# Antibody replacements against a Variovorax transporter

The target was a transporter from Variovorax, possibly a single domain of it.

Target sequence: MNPDIQLRHDVFAQLNWDPAVNACDVDVCVENGVVTLRGEVADEAQRQAAERAARRTEGLTTLQNRLIVRDSAGLHTLTQRTA

Starting antibody Fv, numbered sequentially along each chain: VH: EVKLHQSGAELVNPGASVKISCKAPGYTFSLAVIEWVKQRPGHGLEWIGEIDIEDGTTNYNEKFKDKATFTADTSSNTAYMQLSSLTSDDSAVYYCAKDYLLYWGQGTTVTVSS VL: DIELTQSPSSMYASLGERVTITCKASQDIGKFLNWFQQKPGKSPKTLIYHAKYLADGVPSRFSGSGSGQDYSLIISSLEFEDMGIYYCLQNKKRPFTFGGGTKLELK

The two are predicted to dock like this:
Amino acid sequence: MNPDIQLRHDVFAQLNWDPAVNACDVDVCVENGVVTLRGEVADEAQRQAAERAARRTEGLTTLQNRLIVRDSAGLHTLTQRTA
Amino acid sequence: EVKLHQSGAELVNPGASVKISCKAPGYTFSLAVIEWVKQRPGHGLEWIGEIDIEDGTTNYNEKFKDKATFTADTSSNTAYMQLSSLTSDDSAVYYCAKDYLLYWGQGTTVTVSS
Amino acid sequence: DIELTQSPSSMYASLGERVTITCKASQDIGKFLNWFQQKPGKSPKTLIYHAKYLADGVPSRFSGSGSGQDYSLIISSLEFEDMGIYYCLQNKKRPFTFGGGTKLELK
């Protein structure tokens, strides 16, 4: 069993099981024990919830949170600019 | 495989209290959510509630809010559920589970004598 | 509270048969629907989470589907080891609630 594959499966389960996390646009990558979360979430609260869920995974030692918050602040900013 | 270890079976008198332990091995207990579930023959599975170990927040099913109390000891990686004022309706198998029911303990049988 | 109605409550099926168990929620639960198997004297074991994802170590003959209020667990070809009780659980809204269970017995 490849430990990176198992670690990816375990992180994926934590993200998709947690009712506080919307993981539909989150990608989990694991290489040499380093877990990277990539993709997009709706807001910073979701970004932090995803990180917390991933960190529950036993055997996780290194996590890189590369999640991007969707440009909902940009939509708010664009509305202000047109006003 | 994550395995939770619960304390042993209990035979108790009506009106007494019992405290069930749930040990979660590993390094992630401080981030865990610990859930408690009741199973009686003919009654299926009932969610009692949960404790968020990180901030101590508890959520109780309204049905159990006057029956169950959750605590935890992070230094021993152990969560506890105390059941009070026991009656025969409290005779059941009680499970702990981790991280929104993703991992389950082996169960603890509580028998309240008639 | 969100009510989950499981159907059937019990069934007999033959080895190799396709088995379908359903779970209907009283409101939209957004695929926060999970399936467990419980064998006599054992704790529940996760089979499917988030409506369709197979838990680690679960045979590929198990699958899940559904959305909104209507969800199904499918066993494509029943094996002897699949005997037991199957439960659905919603974890969209507290209190989390279980279906009444489906007892699966071999003919």
């Amino acid at each position: 069993m490849n430990p990176d594959i198992q670690l990816r499966h375990d992180v994926f389960a934590q993200l998709n099981w947690d009712p506080a996390v919307n993981a539909c646009d989150v990608d989990v990558c694991v290489e040499n024990g380093v877990v990277t979360l990539r993709g997009e979430v709706a807001d910073e609260a979701q970004r932090q919830a995803a990180e917390r869920a991933a960190r529950r995974t036993e055997g996780l030692t290194t996590l890189q949170n590369r999640l991007i918050v969707r440009d909902s602040a940009g939509l708010h900013t664009l509305t202000q600019r047109t006003a | 495989e994550v395995k939770l270890h619960q304390s042993g079976a209990e035979l108790v008198n009506p009106g007494a209290s019992v405290k069930i332990s749930c040990k979660a091995p590993g390094y992630t207990f401080s981030l865990a959510v610990i859930e408690w579930v009741k199973q009686r023959p003919g009654h299926g599975l009932e969610w009692i509630g949960e404790i968020d170990i990180e901030d101590g927040t508890t959520n109780y099913n309204e049905k159990f809010k006057d029956k169950a109390t959750f605590t935890a000891d992070t230094s021993s990686n152990t969560a506890y559920m105390q059941l009070s004022s026991l009656t025969s309706d409290d005779s059941a198998v009680y499970y702990c589970a981790k991280d929104y029911l993703l991992y389950w303990g082996q169960g603890t049988t509580v028998t309240v004598s008639s | 509270d969100i009510e989950l109605t499981q159907s059937p409550s019990s069934m007999y099926a033959s080895l190799g048969e396709r088995v379908t168990i359903t779970c209907k929620a009283s409101q939209d639960i957004g695929k926060f629907l999970n399936w467990f198997q419980q064998k006599p004297g054992k704790s529940p074991k996760t089979l499917i989470y988030h409506a369709k994802y197979l838990a680690d170590g679960v045979p590929s003959r198990f699958s899940g589907s559904g959305s909104g209020q209507d969800y199904s667990l499918i066993i494509s070809s029943l094996e002897f080891e699949d005997m037991g009780i199957y439960y659905c659980l919603q974890n969209k809204k507290r209190p989390f609630t279980f279906g009444g269970g489906t007892k699966l017995e071999l003919k």

All structures and changes in binding described here were predicted by computation, and none was measured.

## The target's W17 to N22 stretch and the residues facing R56

Step 1 was heavy-chain A32N/Y100R. A32 only grazed target R52 and R56, while Y100 lay against target D18 and P19 and made a backbone hydrogen bond to W17. The short version for A32N/Y100R: likely much worse binding. No reliable pose emerged, and the starting design stayed. Trading a ring for a flexible cation may have cost packing on the proline, though A32N could also have been responsible.

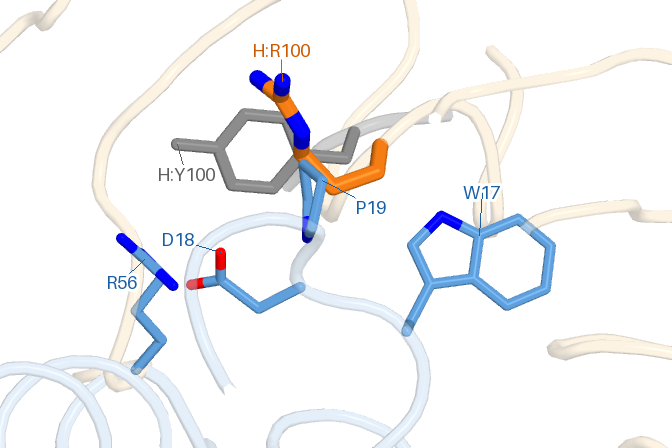
Heavy-chain Y100R, laid onto the earlier pose, near target W17, D18, P19 and R56, with the old side chain gray, the new one orange and the target blue. Each close-up shows one of several predicted models, with close polar atoms joined by dashes; the description keeps to bonds found in a majority of the models.

Step 2 was light-chain I29V/F32R in CDR-L1. I29 had no stable target contact, and F32 rested on target P19. As a result of I29V/F32R, predicted affinity was gained, and this became the best design so far. R32 kept the P19 contact and hydrogen-bonded to the backbone of target D18 and V21, although light-chain Y49 lost target F12. Arginine can lie along a proline while donating hydrogen bonds to a loop's carbonyls. That was the plausible source of the gain, but V29, still out of contact, was not tested separately.

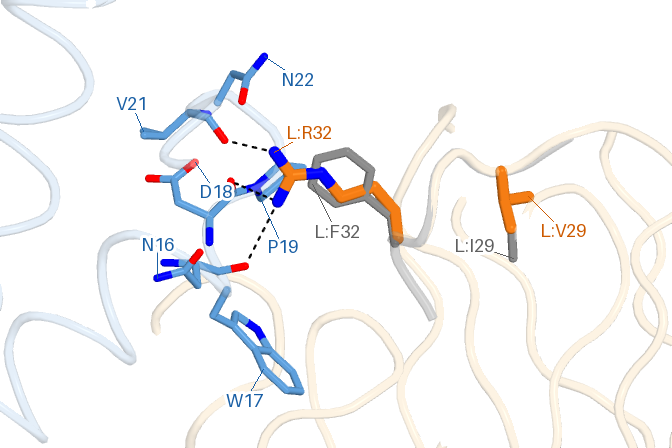
Light-chain F32R and I29V beside target N16 to P19, V21 and N22.

## CDR-H1 and the target's R52 to E58 segment

Step 3 paired heavy-chain L31A with light-chain N91L. L31 lay against target R55 and made a backbone hydrogen bond to R52; N91 hydrogen-bonded to the backbone of target W17. With L31A/N91L, the binder appeared in the model to bind less tightly, and the pair was dropped. A31 bonded through its backbone to target R52 and R56 but lost R55, and L91 exchanged the hydrogen bond for contact with target P19. Heavy-chain T28 also lost two hydrogen bonds, and light-chain F36 left target W17. Either replacement could have loosened the fit.

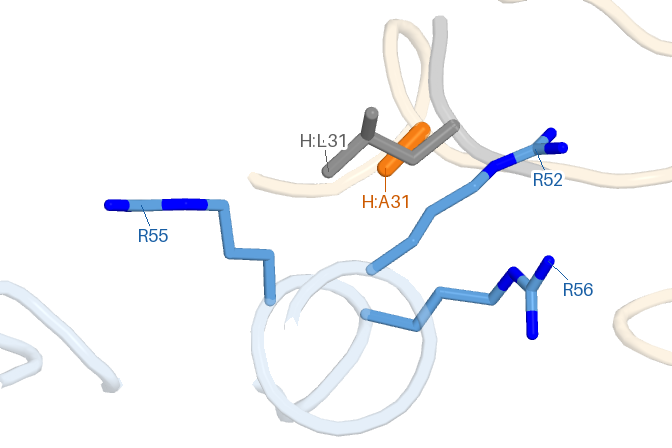
Heavy-chain L31A near target R52, R55 and R56.

Step 4 was heavy-chain Y27I, at a residue that merely brushed target E58. The short version for Y27I: likely no change, so it was not kept. I27 was just as peripheral, suggesting that the ring contributed little. Heavy-chain P25 gained contact with target E58, while T28 lost hydrogen bonds to target R56 and E58.

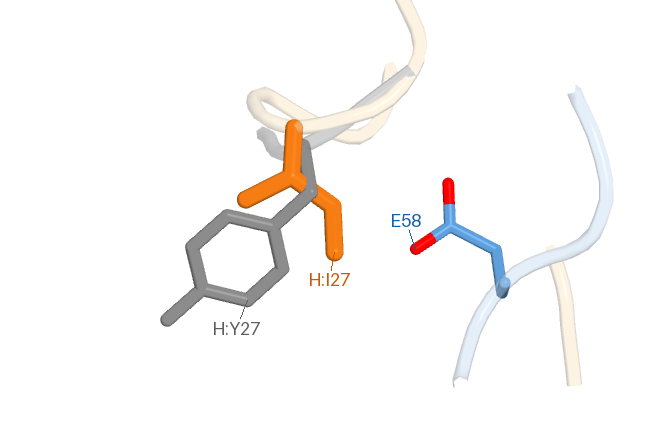
Heavy-chain Y27I beside target E58.

Step 5 was heavy-chain T28R/Y100F. T28 both touched and hydrogen-bonded to target R56 and E58, and Y100 covered target D18 and P19 and bonded to W17 through its backbone. As a result of T28R/Y100F, predicted affinity was lost, and neither was retained. R28 bonded instead to the backbone of target R55 and L60. F100 touched target W17, D18 and P19 without the hydrogen bond, and other heavy-chain contacts with target R52 and R56 fell away. The long arginine may have displaced a loop that threonine held close, though its effect was not isolated.

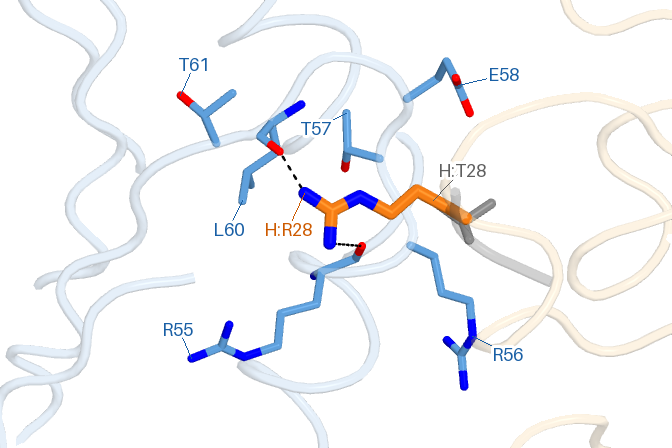
Heavy-chain T28R near target R55 to E58, L60 and T61.

Step 6 was heavy-chain D52I/L102I. D52 formed a salt bridge with target R52, and L102 leaned on target W17. With D52I/L102I, the binder was predicted to bind less tightly, and the pair was set aside. I102 touched target Q14 as well as W17, but I52 made no lasting contact, and heavy-chain L31 and E54 also lost target R52. Removing an acid opposite that arginine was the likelier cost.

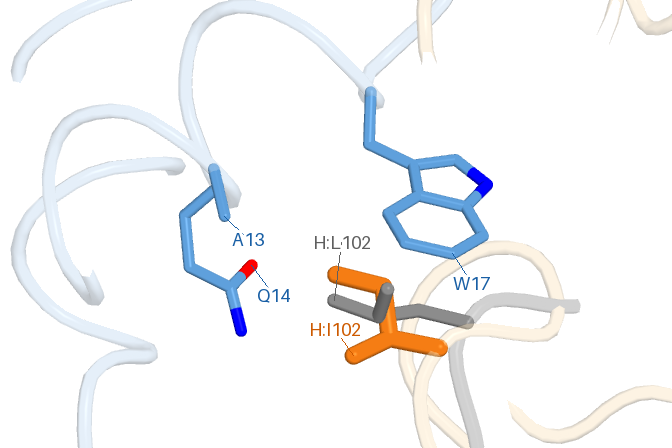
Heavy-chain L102I near target A13, Q14 and W17.

Step 7 combined heavy-chain L31M with light-chain R32I, changing the residue on target R55 and the one bonded to the backbone of target D18 and V21. The short version for L31M/R32I: likely much worse binding. The complex could not be placed with confidence, and both were discarded. An isoleucine side chain cannot donate arginine's hydrogen bonds, a possible cause, while methionine's share remained unknown.

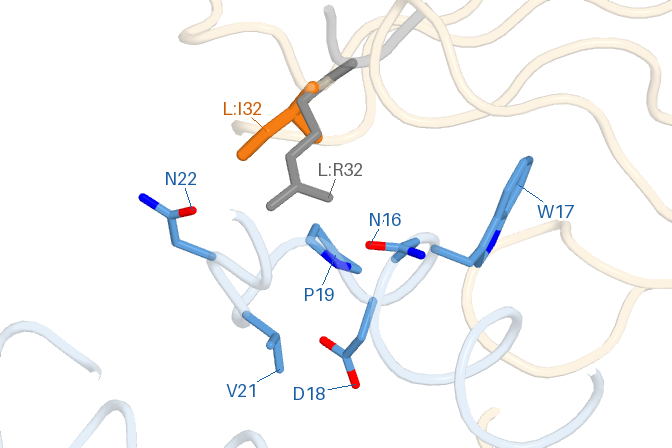
Light-chain R32I beside target N16 to P19, V21 and N22.

## CDR-H3 and the surface around target Q14 and W17

Step 8 was heavy-chain L31S/D99S. L31 rested on target R55, while D99 hydrogen-bonded to target Q14, bonded to W17 through its backbone and formed a salt bridge with R56. As a result of L31S/D99S, much predicted affinity was lost, and the best design so far stood. S99 scarcely reached target Q14, and S31 had only a backbone bond to target R56. The interface shifted: heavy-chain D52 switched from target R52 to R56, and heavy-chain K98 paired with target E58. The new salt bridges apparently did not make up for the two shortened side chains.

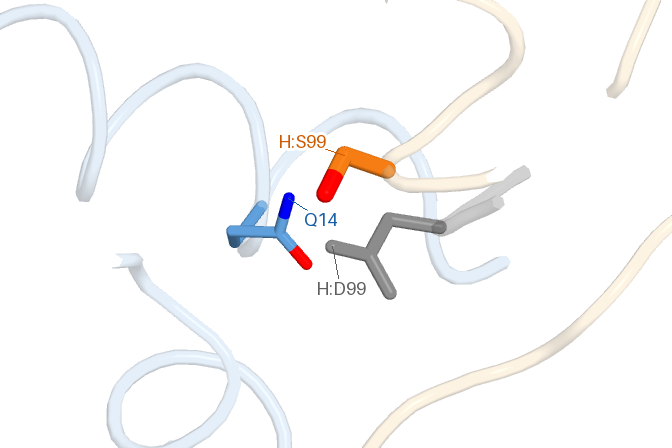
Heavy-chain D99S near target Q14, with the old binder laid onto the new pose.

Step 9 was heavy-chain D99W alone, at the same contact with target Q14, W17 and R56. With D99W, the binder was expected to bind far less tightly, and it was rejected. No dependable pose was found. A bulky, neutral indole probably fitted poorly where a small carboxylate had accepted a hydrogen bond and balanced an arginine.

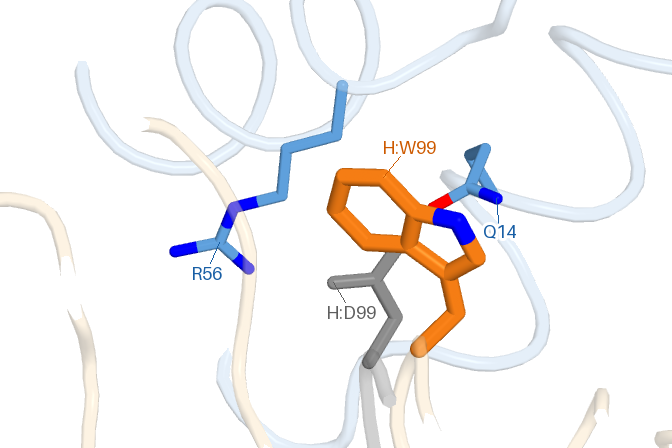
Heavy-chain D99W near target Q14 and R56.

Step 10 joined heavy-chain K98S to light-chain Y49R. K98 hardly contacted target R56, whereas Y49, a framework residue, spread across target A13, N16 and W17. The short version for K98S/Y49R: likely much worse binding. The pair gave no trustworthy pose and was abandoned. Losing a flat aromatic surface beside the tryptophan could explain this, but K98 might also have supported the shape of CDR-H3.

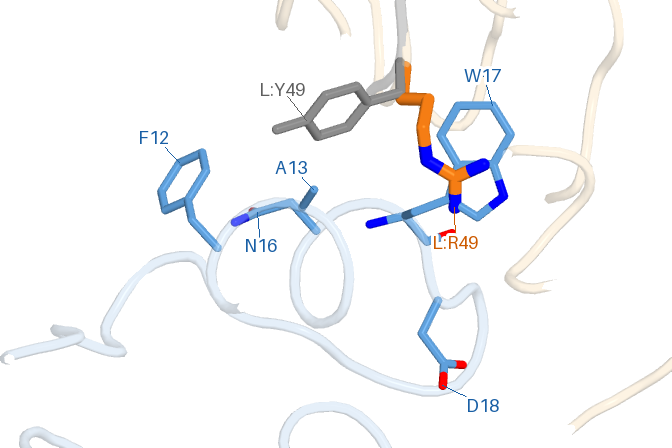
Light-chain Y49R, laid onto the earlier pose, near target F12, A13 and N16 to D18.

## Heavy-chain position 31 and the target's arginines

Step 11 was heavy-chain L31D/Y103S. L31 met target R52 and R55, and Y103 only skimmed target Q14. As a result of L31D/Y103S, much predicted affinity was lost, and neither was carried forward. The pose was too uncertain to read. An acid might seem suited to nearby arginines, but any such benefit did not rescue this pair.

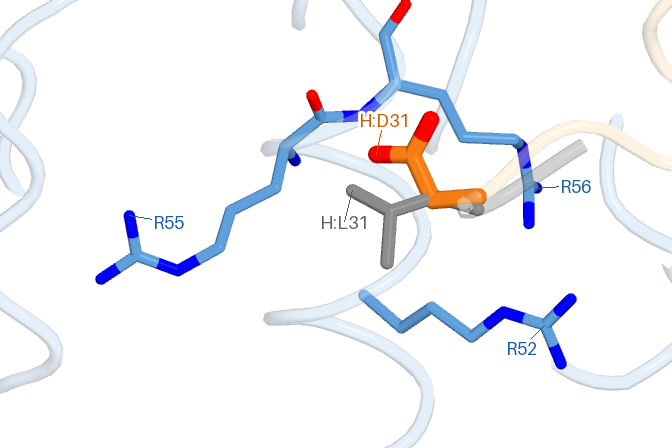
Heavy-chain L31D, laid onto the earlier pose, near target R52, R55 and R56.

Step 12 was heavy-chain L31N, changing that contact with target R52 and R55 by itself. With L31N, the binder appeared in the model to bind less tightly, so leucine stayed. N31 made backbone bonds to target R52 and R56 but no longer lay against R55, and heavy-chain T28 lost its hydrogen bonds to target R56 and E58. Since asparagine is close to leucine in size, the position probably favored a nonpolar surface against the arginine's carbon chain.

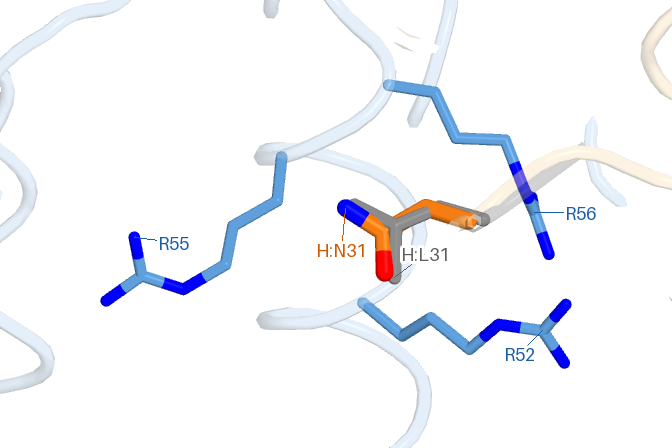
Heavy-chain L31N near target R52, R55 and R56.

## Both chains around target W17, and the CDR-H1 edge

Step 13 paired heavy-chain L102Y with light-chain Y49S. Both old residues touched target W17, and Y49 also covered target A13 and N16. The short version for L102Y/Y49S: likely much worse binding. With no credible pose, the pair was dropped. Serine may have opened a gap beside the tryptophan, or the added tyrosine may have crowded it.

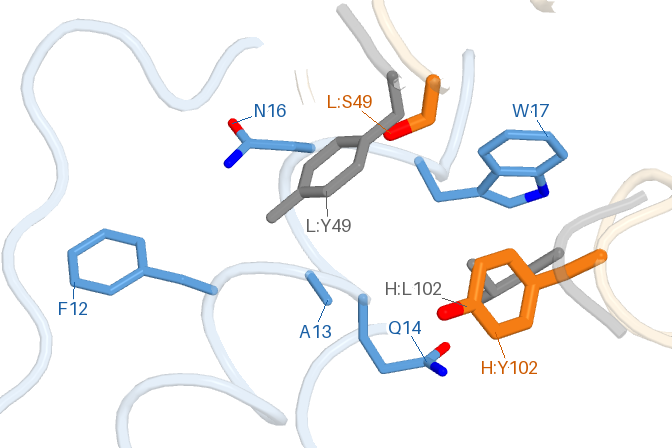
Light-chain Y49S and heavy-chain L102Y near target F12 to Q14, N16 and W17.

Step 14 was heavy-chain L102I alone, at the leucine resting on target W17. As a result of L102I, predicted affinity was gained, making this the best design so far. I102 kept target W17 and added Q14, perhaps because its branching fitted the space better than leucine's. This also pointed to heavy-chain D52I as the liability in step 6.

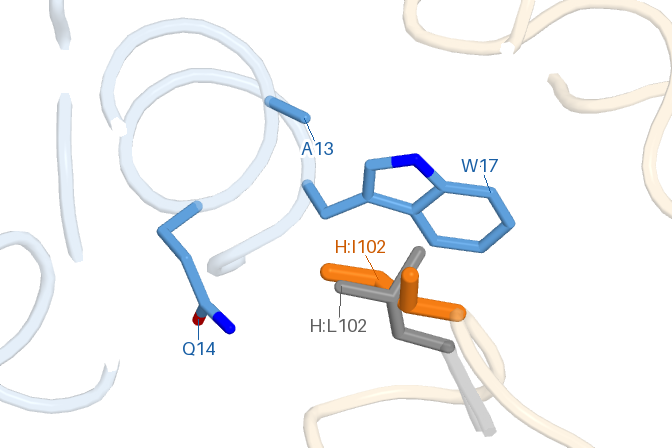
Heavy-chain L102I beside target A13, Q14 and W17.

Step 15 combined heavy-chain T28I with light-chain F96E. T28 hydrogen-bonded to target R56 and E58, and F96 lay against target P19. With T28I/F96E, the binder was predicted to bind far less tightly, and both were discarded. No convincing pose remained. One replacement removed a hydroxyl and the other put a charge against a proline, near target D18, so either could have been costly.

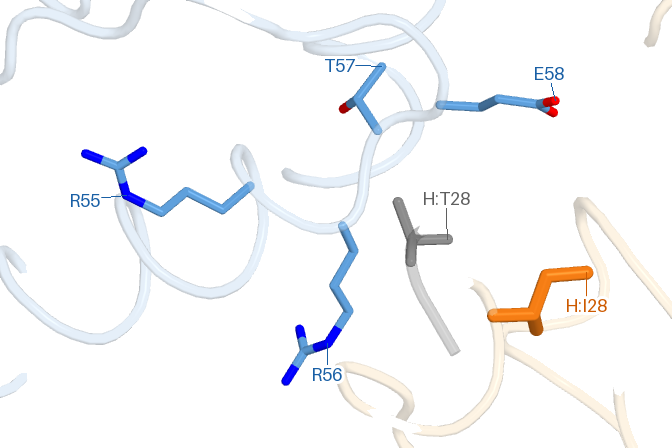
Heavy-chain T28I near target R55 to E58.

Step 16 was heavy-chain Y27L/I102Q. Y27 made a backbone hydrogen bond to target E58, and I102 touched target Q14 and W17. The short version for Y27L/I102Q: likely much better binding, and it became the best design so far. L27 kept the backbone bond, and Q102 touched only target W17. Heavy-chain Y100 gained packing on that tryptophan, while heavy-chain E54 lost packing on target R52. These modest shifts did not explain so large a gain, and neither replacement could be credited alone.

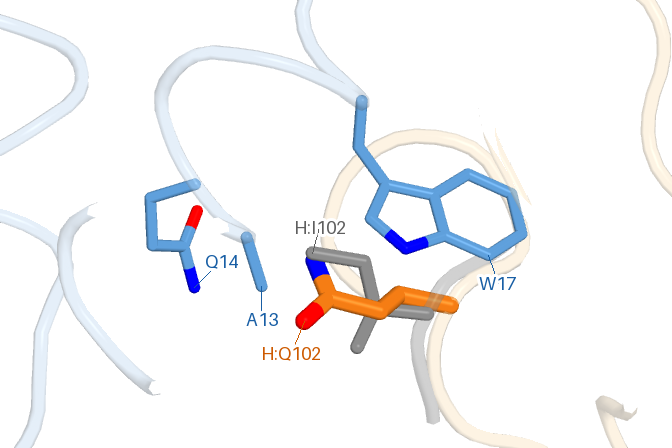
Heavy-chain I102Q near target A13, Q14 and W17.

Step 17 was heavy-chain D99S/Y100H. D99 hydrogen-bonded to target Q14, and Y100 covered target W17, D18 and P19. As a result of D99S/Y100H, much predicted affinity was lost, and the pair was rejected. S99 only brushed target Q14 and W17, and H100 kept target D18 and P19 but lost W17. Both side chains were probably too small for their contacts, and a new salt bridge from heavy-chain K98 to target E58 did not compensate.

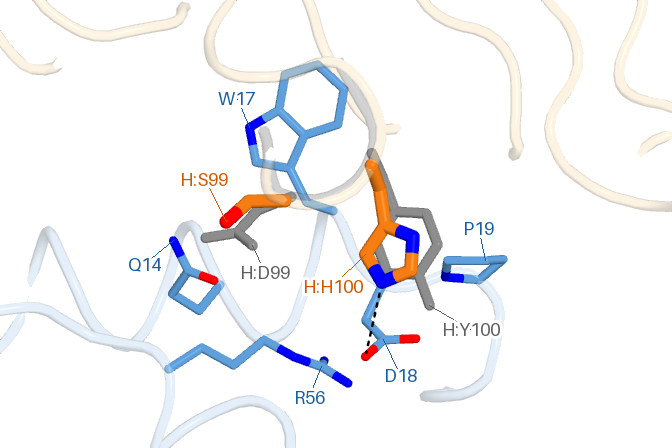
Heavy-chain Y100H and D99S near target Q14, W17 to P19 and R56.

## The whole interface

The best design overall came from step 16 and carried heavy-chain Y27L/L102Q and light-chain I29V/F32R. It was predicted to bind far better than the start, with a confidently modelled interface.

Final sequences: VH: EVKLHQSGAELVNPGASVKISCKAPGLTFSLAVIEWVKQRPGHGLEWIGEIDIEDGTTNYNEKFKDKATFTADTSSNTAYMQLSSLTSDDSAVYYCAKDYLQYWGQGTTVTVSS VL: DIELTQSPSSMYASLGERVTITCKASQDVGKRLNWFQQKPGKSPKTLIYHAKYLADGVPSRFSGSGSGQDYSLIISSLEFEDMGIYYCLQNKKRPFTFGGGTKLELK

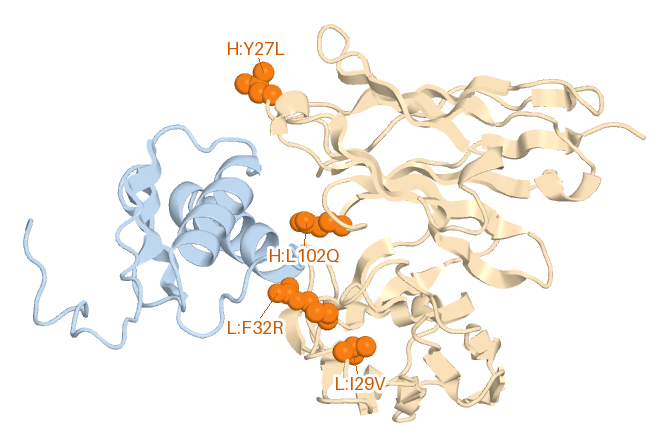
The final complex, with the target pale blue, the binder pale orange and side chains that differ from the start as orange spheres.

The predictions favored enclosing target W17 with both chains: heavy-chain Y100 and Q102, and light-chain N34, F36, T46 and Y49, with light-chain N91 bonded to its backbone. They favored keeping the rings at heavy-chain 100 and light-chain 49 and 96, and a long hydrogen-bond donor at light-chain 32 for the target's D18 to V21 loop, although that evidence came from paired replacements. Heavy-chain 102 accepted isoleucine or glutamine, so it did not have to be hydrophobic.

Elsewhere, the predictions favored a small acid at heavy-chain 99 facing target Q14, threonine at heavy-chain 28 for target R56 and E58, and leucine at heavy-chain 31 against target R55. Heavy-chain 27 bonded through its backbone and needed no ring. The acid at heavy-chain 52 seemed worth keeping, though its salt bridge was absent from the final model. The clearest things to avoid were bulk at heavy-chain 99, a polar side chain at heavy-chain 31, and changing several of the residues around target W17 at once.